Biochemist: The target is pyruvate dehydrogenase E2 from Stigmatella aurantiaca, possibly just one domain: MATRAPGGFVVLALKGTNTRMNVFEVNASDLAGINQLSINAPAGSLVVINIRGASATLSNLGIAMGGGINQKGILYNFVDATTLQASSIGLWGTVLAPYARVTFNNGAWDGGIYAVSMTGTAEGHLNVLRDRAACP

The starting nanobody, numbered sequentially along its chain, is: EVQLVESGGGVVQPGGSLRLSCVASRIDFRMQPVAWYRQTPGNQRDWLATILSNGQSKYADSVKGRFTVSRDNAKNTVYLQMNSLRPEDTALYYCRDFFSDYWGQGTLVTVSS

Backbone model:
């Protein structure tokens, strides 16, 4: 569940302690209503975020990593989205959106994107998913 | 354990400026929300400003327009630029990671003629 930071920012914090794999379940609508996603998990582990909802929007959203995890260990699994719109964000990790048309404008991604199609102006930086937890 | 160290305090005349720094000793501080507070003796800590990992920030009304929070994630450092300082800004200043209970020792700012 999201919490409020001082000043009224809404932060979704995902904290895992398993040294191998940490799995989280969120709704796409929950991501639309937050200002920051903070992911904390052990170095070398895998974080899998299962995101449900037919449409997802990631706009002006900060993503933070802690506990040793980095973008090579984070998988954003859009389970059923057919549209994914990303704008004005730095996206850290691998996006798996096998049914989605992705539009990604004004920002950057550092990881990978697997989708039906991708359009937009965002800058991409390849960082292959680590830890044998390659896509299912 | 993360340690947050505040610095940059000192004595300054009314109307002056200071820049405070908040530095974490460990990488986990990087990209976390950080908030600045201040405290006078006998009072609660007052929230001043919050900055998110992507630079989005919000301010308390008492400092809006005079204080600016910023961050340099490569240096694990958050800054508080304080301009147009007034005697009522005299206080002990703290920064804190949103997700921890840690308070540092603070850095003293004195605004006096």
């Amino acid at each position: 569940m999201a919490t409020r930071a001082p000043g009224g920012f809404v932060v979704l914090a995902l904290k895992g302690t398993n040294t191998r794999m940490n799995v989280f379940e969120v709704n796409a609508s929950d991501l639309a209503g937050i200002n920051q996603l903070s992911i904390n998990a052990p170095a070398g582990s895998l974080v899998v975020i299962n995101i449900r909802g037919a449409s997802a929007t990631l706009s002006n959203l900060g993503i933070a990593m802690g506990g040793g995890i980095n973008q090579k260990g984070i998988l954003y699994n859009f389970v059923d989205a057919t549209t994914l719109q990303a704008s004005s964000i730095g996206l850290w990790g691998t996006v798996l959106a096998p049914y989605a048309r992705v539009t990604f404008n004004n920002g950057a991604w550092d990881g990978g994107i697997y989708a039906v199609s991708m359009t937009g102006t965002a800058e991409g930086h390849l960082n292959v998913l680590r830890d044998r937890a390659a896509c299912p | 354990e993360v340690q947050l160290v505040e610095s940059g305090g000192g004595v300054v005349q009314p109307g002056g400026s200071l820049r405070l720094s908040c530095v974490a000793s460990r990488i986990d501080f990087r990209m976390q929300p950080v908030a600045w507070y201040r405290q006078t003796p006998g009072n609660q800590r007052d929230w001043l400003a919050t900055i998110l990992s992507n630079g989005q920030s919000k301010y308390a009304d008492s400092v809006k327009g005079r204080f600016t929070v910023s961050r340099d994630n490569a240096k694990n450092t958050v800054y508080l630029q304080m301009n147009s300082l007034r005697p009522e800004d005299t206080a002990l200043y703290y920064c804190r990671d949103f997700f921890s209970d840690y308070w540092g020792q603070g850095t003293l700012v004195t605004v006096s003629s």

Structural biologist: Every structure and binding effect here is computed, not measured.

Biochemist: The first trial puts proline in place of the binder's Thr50 and phenylalanine in place of Leu52. Gain, loss or neutral?

Structural biologist: A large predicted loss. In CDR2, Thr50 hydrogen-bonds to the target's Pro6 backbone and touches Phe9, while Leu52 rests against the target's Phe9, Asn35 and Gln36. The variant has no reliable pose, and this trial cannot separate the two substitutions.

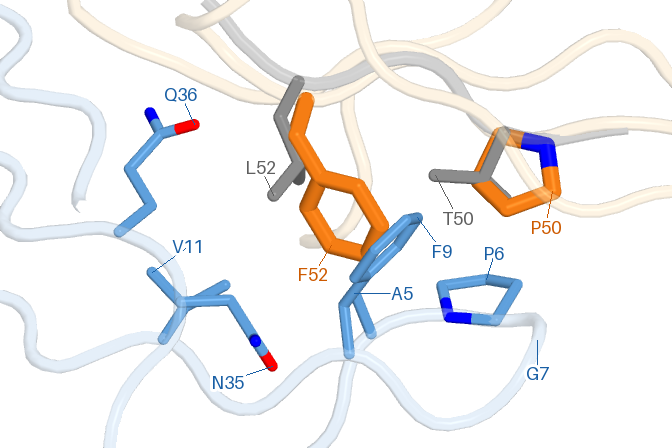
Proline in place of Thr50 and phenylalanine in place of Leu52, overlaid on the earlier pose, with old side chains gray, new ones orange and target residues, including Pro6 and Phe9, blue. Each close-up shows one of several predicted models, with close polar atoms joined by dashes; the discussion ignores those that don't recur across predictions.

Biochemist: Is arginine in place of the binder's Ala35 bad news?

Structural biologist: Yes, predicted binding suffers. This CDR1 alanine grazes the target's Pro6, whereas arginine finds no stable partner. The binder's Phe99 gains target contacts at Lys15 and Asn40, but its Phe98 loses the target's Arg4.

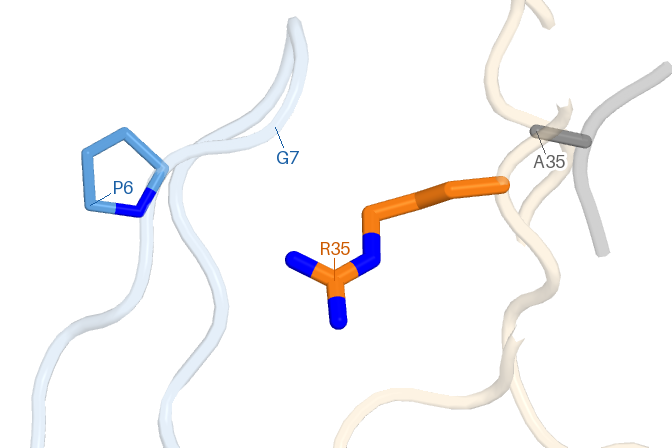
Arginine in place of Ala35, beside target Pro6 and Gly7.

Biochemist: Before I order proline in place of the binder's Leu52, does it hurt?

Structural biologist: Yes, modelled binding suffers badly. Leucine's packing against the target's Phe9, Asn35 and Gln36 gives way to an uncertain pose. Proline probably lacks the reach and may distort CDR2.

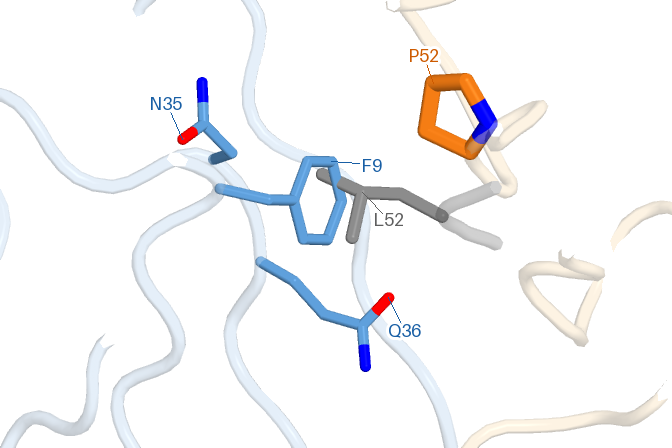
Proline in place of Leu52, with target Phe9, Asn35 and Gln36.

Biochemist: Should I worry about proline in place of the binder's Ser53?

Structural biologist: Yes, binding is predicted to worsen. This CDR2 serine hydrogen-bonds to the target's Gln36 through both backbone and side chain, and the variant cannot be placed confidently. Proline has neither an amide hydrogen nor a hydroxyl, which may be why.

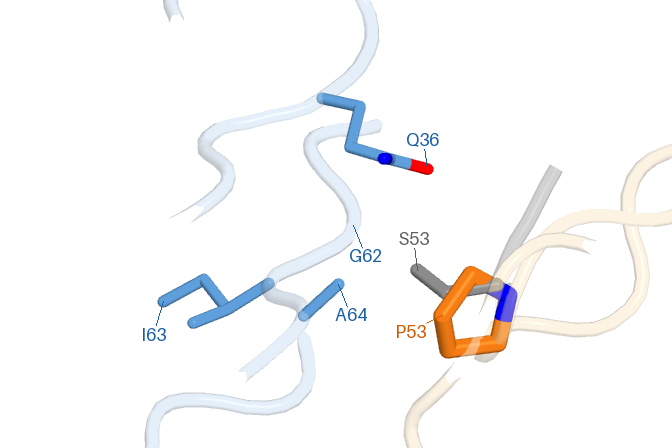
Proline in place of Ser53, near target Gln36 and Ile63.

Biochemist: How would you label proline in place of the binder's Ser57?

Structural biologist: A predicted loss. Either residue only brushes the target's Phe9, but the binder's Gln56 loses its hydrogen bonds to target Asn60, and its Leu52 leaves target Gln36. Proline seems to disturb its CDR2 neighbours.

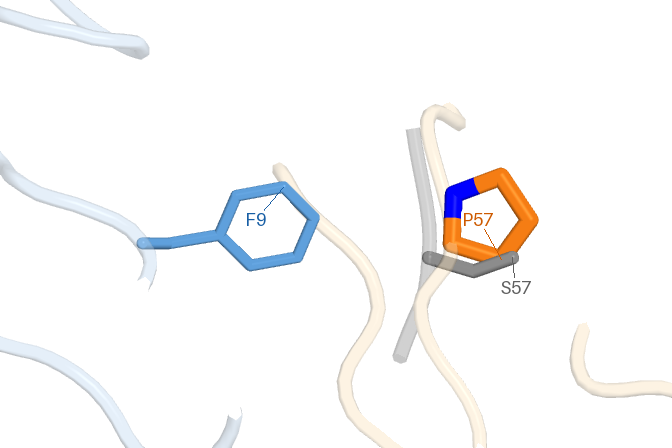
Proline in place of Ser57, beside target Phe9.

Biochemist: Frankly, is isoleucine in place of the binder's Met31 bad news?

Structural biologist: No, predicted binding rises, and this becomes the running best. In CDR1, methionine touches the target's Ala64 and Trp92, and its backbone bonds to target Gln36. Isoleucine makes no lasting contact, and the binder's Gln56, Lys58 and Phe98 also lose interactions, so the contacts don't explain the gain.

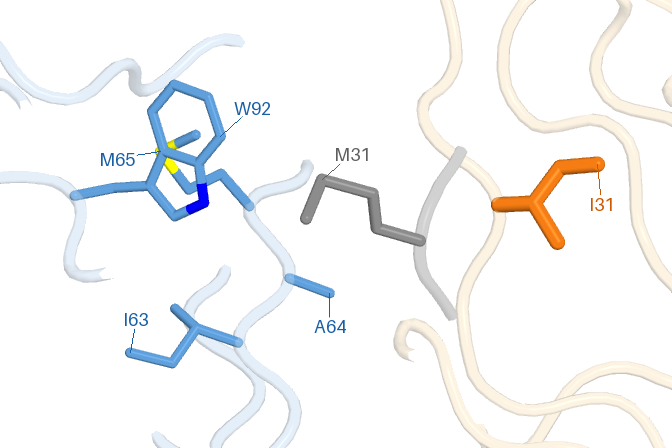
Isoleucine in place of Met31, with target Ala64 and Trp92.

Biochemist: On that background, do asparagine in place of the binder's Gln32 and serine in place of Gln56 hurt?

Structural biologist: Yes, computed binding suffers. In CDR1, Gln32's hydrogen bond to the target's Ser38 fades to a glancing contact. In CDR2, Ser56 still touches the target's Phe9 but loses the bond to its Asn60 backbone. Both replacements may be too short, though neither is tested alone.

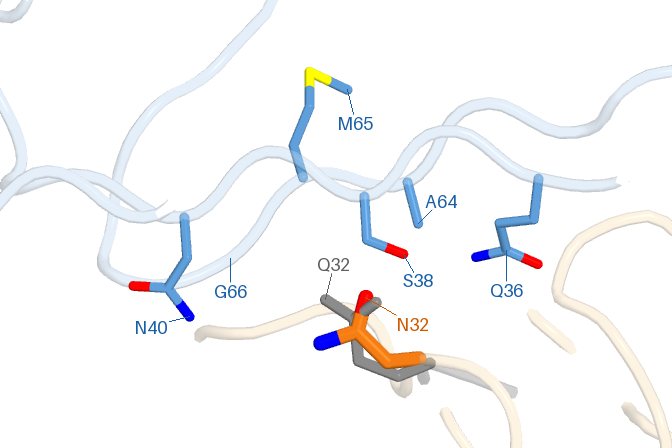
Asparagine in place of Gln32, near target Gln36, Ser38 and Ala64.

Biochemist: I'm worried tyrosine in place of the binder's Ala35 might spoil binding. Should I be?

Structural biologist: Yes, binding is expected to weaken. Tyrosine keeps alanine's contact with the target's Pro6 and adds Ala5, which the binder's Phe98 loses. Since arginine also fares worse, this position seems to suit a small residue.

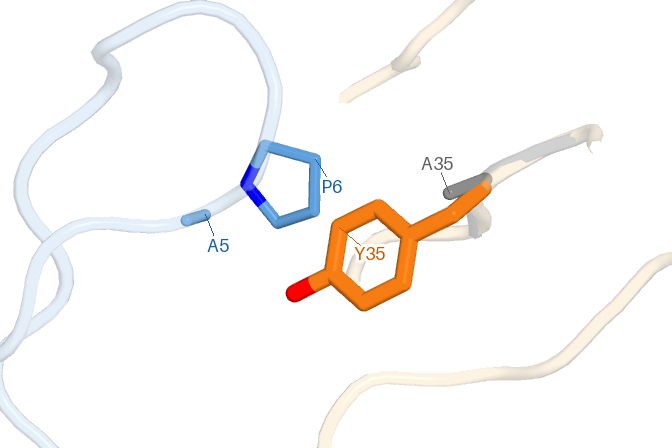
Tyrosine in place of Ala35, with target Ala5 and Pro6.

Biochemist: Gain, loss or neutral for tryptophan in place of the binder's Phe98?

Structural biologist: A large computed loss. This CDR3 phenylalanine lies against the target's Ala5 and Val11. Tryptophan adds target Pro6, but the pose shifts and the binder's Gln32 loses its bond to target Ser38. The bigger ring may push the nanobody out of position.

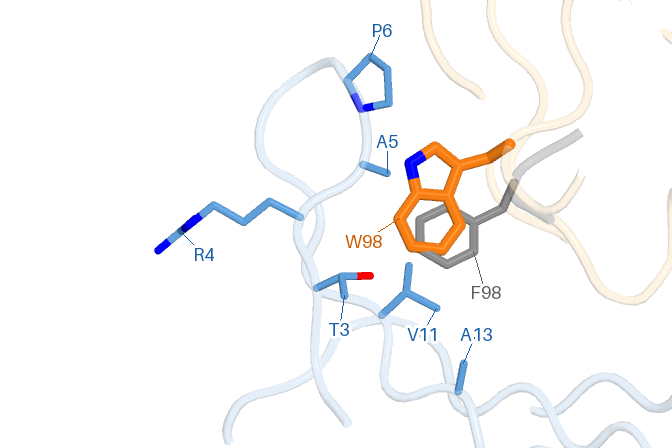
Tryptophan in place of Phe98, near target Ala5, Pro6 and Val11.

Biochemist: Are isoleucine in place of the binder's Gln32 and leucine in place of Thr50 bad news?

Structural biologist: Yes, predicted binding falls sharply. No dependable pose emerges, and neither new side chain can make the original hydrogen bonds to the target's Ser38 and Pro6 backbone. Either substitution could be responsible.

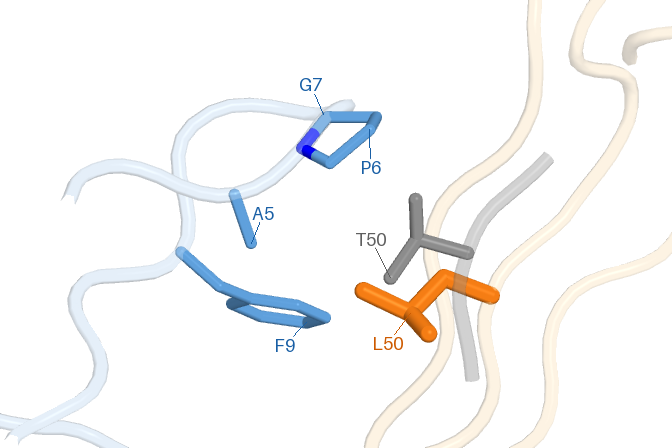
Leucine in place of Thr50, with target Pro6 and Phe9.

Biochemist: Before valine in place of the binder's Leu52 goes on the order sheet, does it hurt?

Structural biologist: Yes, severely, by prediction. Leucine spans the target's Phe9, Asn35 and Gln36, while the shorter valine yields no convincing pose. Alongside the proline result, that suggests shape matters here beyond hydrophobicity.

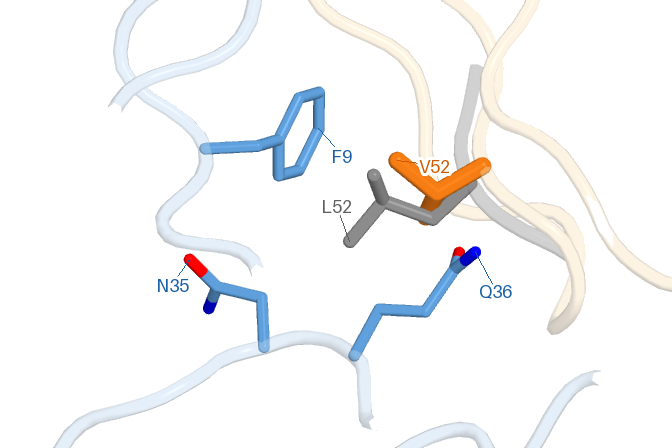
Valine in place of Leu52, with target Phe9, Asn35 and Gln36.

Biochemist: Should leucine in place of the binder's Thr50 worry me on its own?

Structural biologist: Yes, binding is predicted to worsen greatly. The pose is again unresolved, so this substitution suffices for a large loss. Threonine probably fits because it tucks beside the target's Phe9 while offering a hydroxyl to the Pro6 backbone.

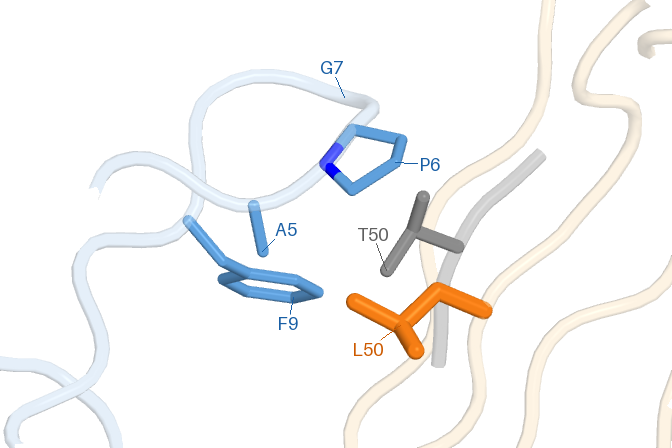
Leucine in place of Thr50, near target Ala5, Pro6, Gly7 and Phe9.

Biochemist: What label goes on arginine in place of the binder's Lys58?

Structural biologist: A predicted gain, and it joins Ile31 in the running best. Both residues lean on the target's Phe9 from CDR2, but arginine adds hydrogen bonds to the target's Gly7 and Gly8 backbone. Its broad guanidinium group plausibly bridges that loop's carbonyls better than lysine's amine can.

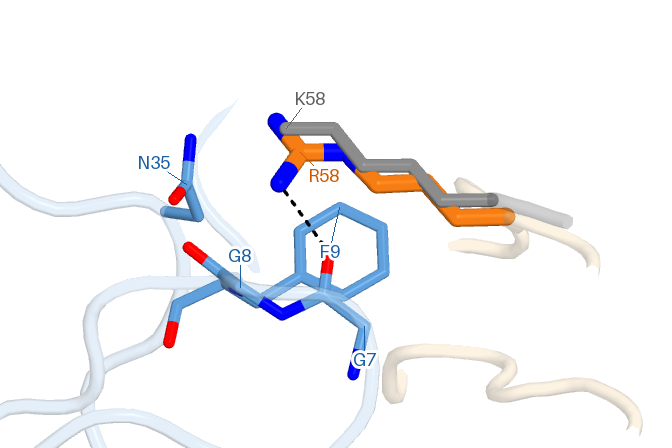
Arginine in place of Lys58, with target Gly7, Gly8 and Phe9.

Biochemist: Is tyrosine in place of the binder's Asn54 bad news?

Structural biologist: Yes, modelled binding drops steeply. Tyrosine retains this CDR2 asparagine's contact with the target's Gly62, and adds packing and a hydrogen bond to the backbone at target Ile63. Those extra contacts leave the loss unexplained.

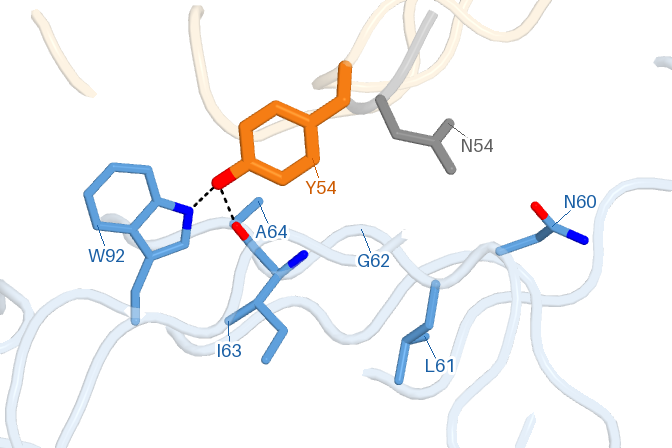
Tyrosine in place of Asn54, beside target Gly62 and Ile63.

Biochemist: Would isoleucine in place of the binder's Pro33, with alanine in place of Ser53, hurt?

Structural biologist: No, the pair is predicted to help, and both are kept. In CDR1, Ile33 preserves proline's contact with the target's Gln36 and reaches its hydrophobic Val11. Ala53 gives up serine's side-chain bonds to target Gln36 and Ile63 but keeps its own backbone bond to Gln36, which proline presumably cannot.

Elsewhere, the binder's Gln32 gains a bond to target Asn40, and its Phe98 picks up target Arg4 and Pro6. Its Arg30 and Leu52 lose target Met65 and Gln36, respectively. Neither substitution can be credited alone.

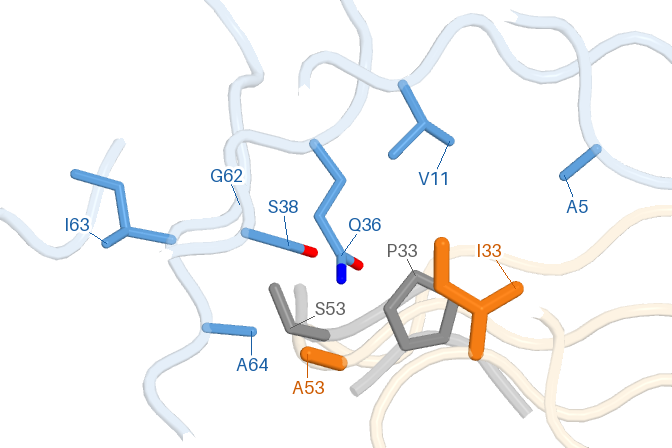
Isoleucine in place of Pro33 and alanine in place of Ser53, with target Val11, Gln36 and Ile63.

Biochemist: Which design is best overall?

Structural biologist: That one, carrying Ile31, Ile33, Ala53 and Arg58. It has a confidently modelled interface and is predicted to bind far better than the start: EVQLVESGGGVVQPGGSLRLSCVASRIDFRIQIVAWYRQTPGNQRDWLATILANGQSRYADSVKGRFTVSRDNAKNTVYLQMNSLRPEDTALYYCRDFFSDYWGQGTLVTVSS

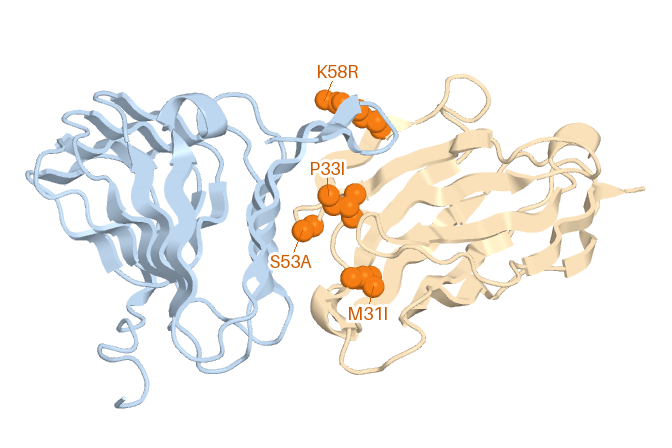
The final complex, with the target pale blue, the binder pale orange and side chains that differ from the start as orange spheres.

Biochemist: So what does this target want from a binder?

Structural biologist: The predictions favor hydrogen bonds to its exposed backbone, combined with closely fitted packing. The binder's Thr50, Gln56 and Arg58 bond to the target's backbone at Pro6, Asn60 and the Gly7–Gly8 pair, respectively, and join Leu52 around the target's Phe9. The binder's aromatic Trp47 and Phe98 cover target Pro6, and its Phe99 meets target Ala13 and Ser38. Along the target's strands, the best design offers a long polar Gln32 to Ser38 and Asn40, a hydrophobic Ile33 to Val11, and the Ala53 backbone to Gln36. Isoleucine is favored at binder position 31, for no evident contact reason.

On the binder, the predictions disfavor proline at 52, 53 or 57, leucine at 50, valine at 52, and the bulkier residues tried at 35, 54 and 98, even where they add contacts.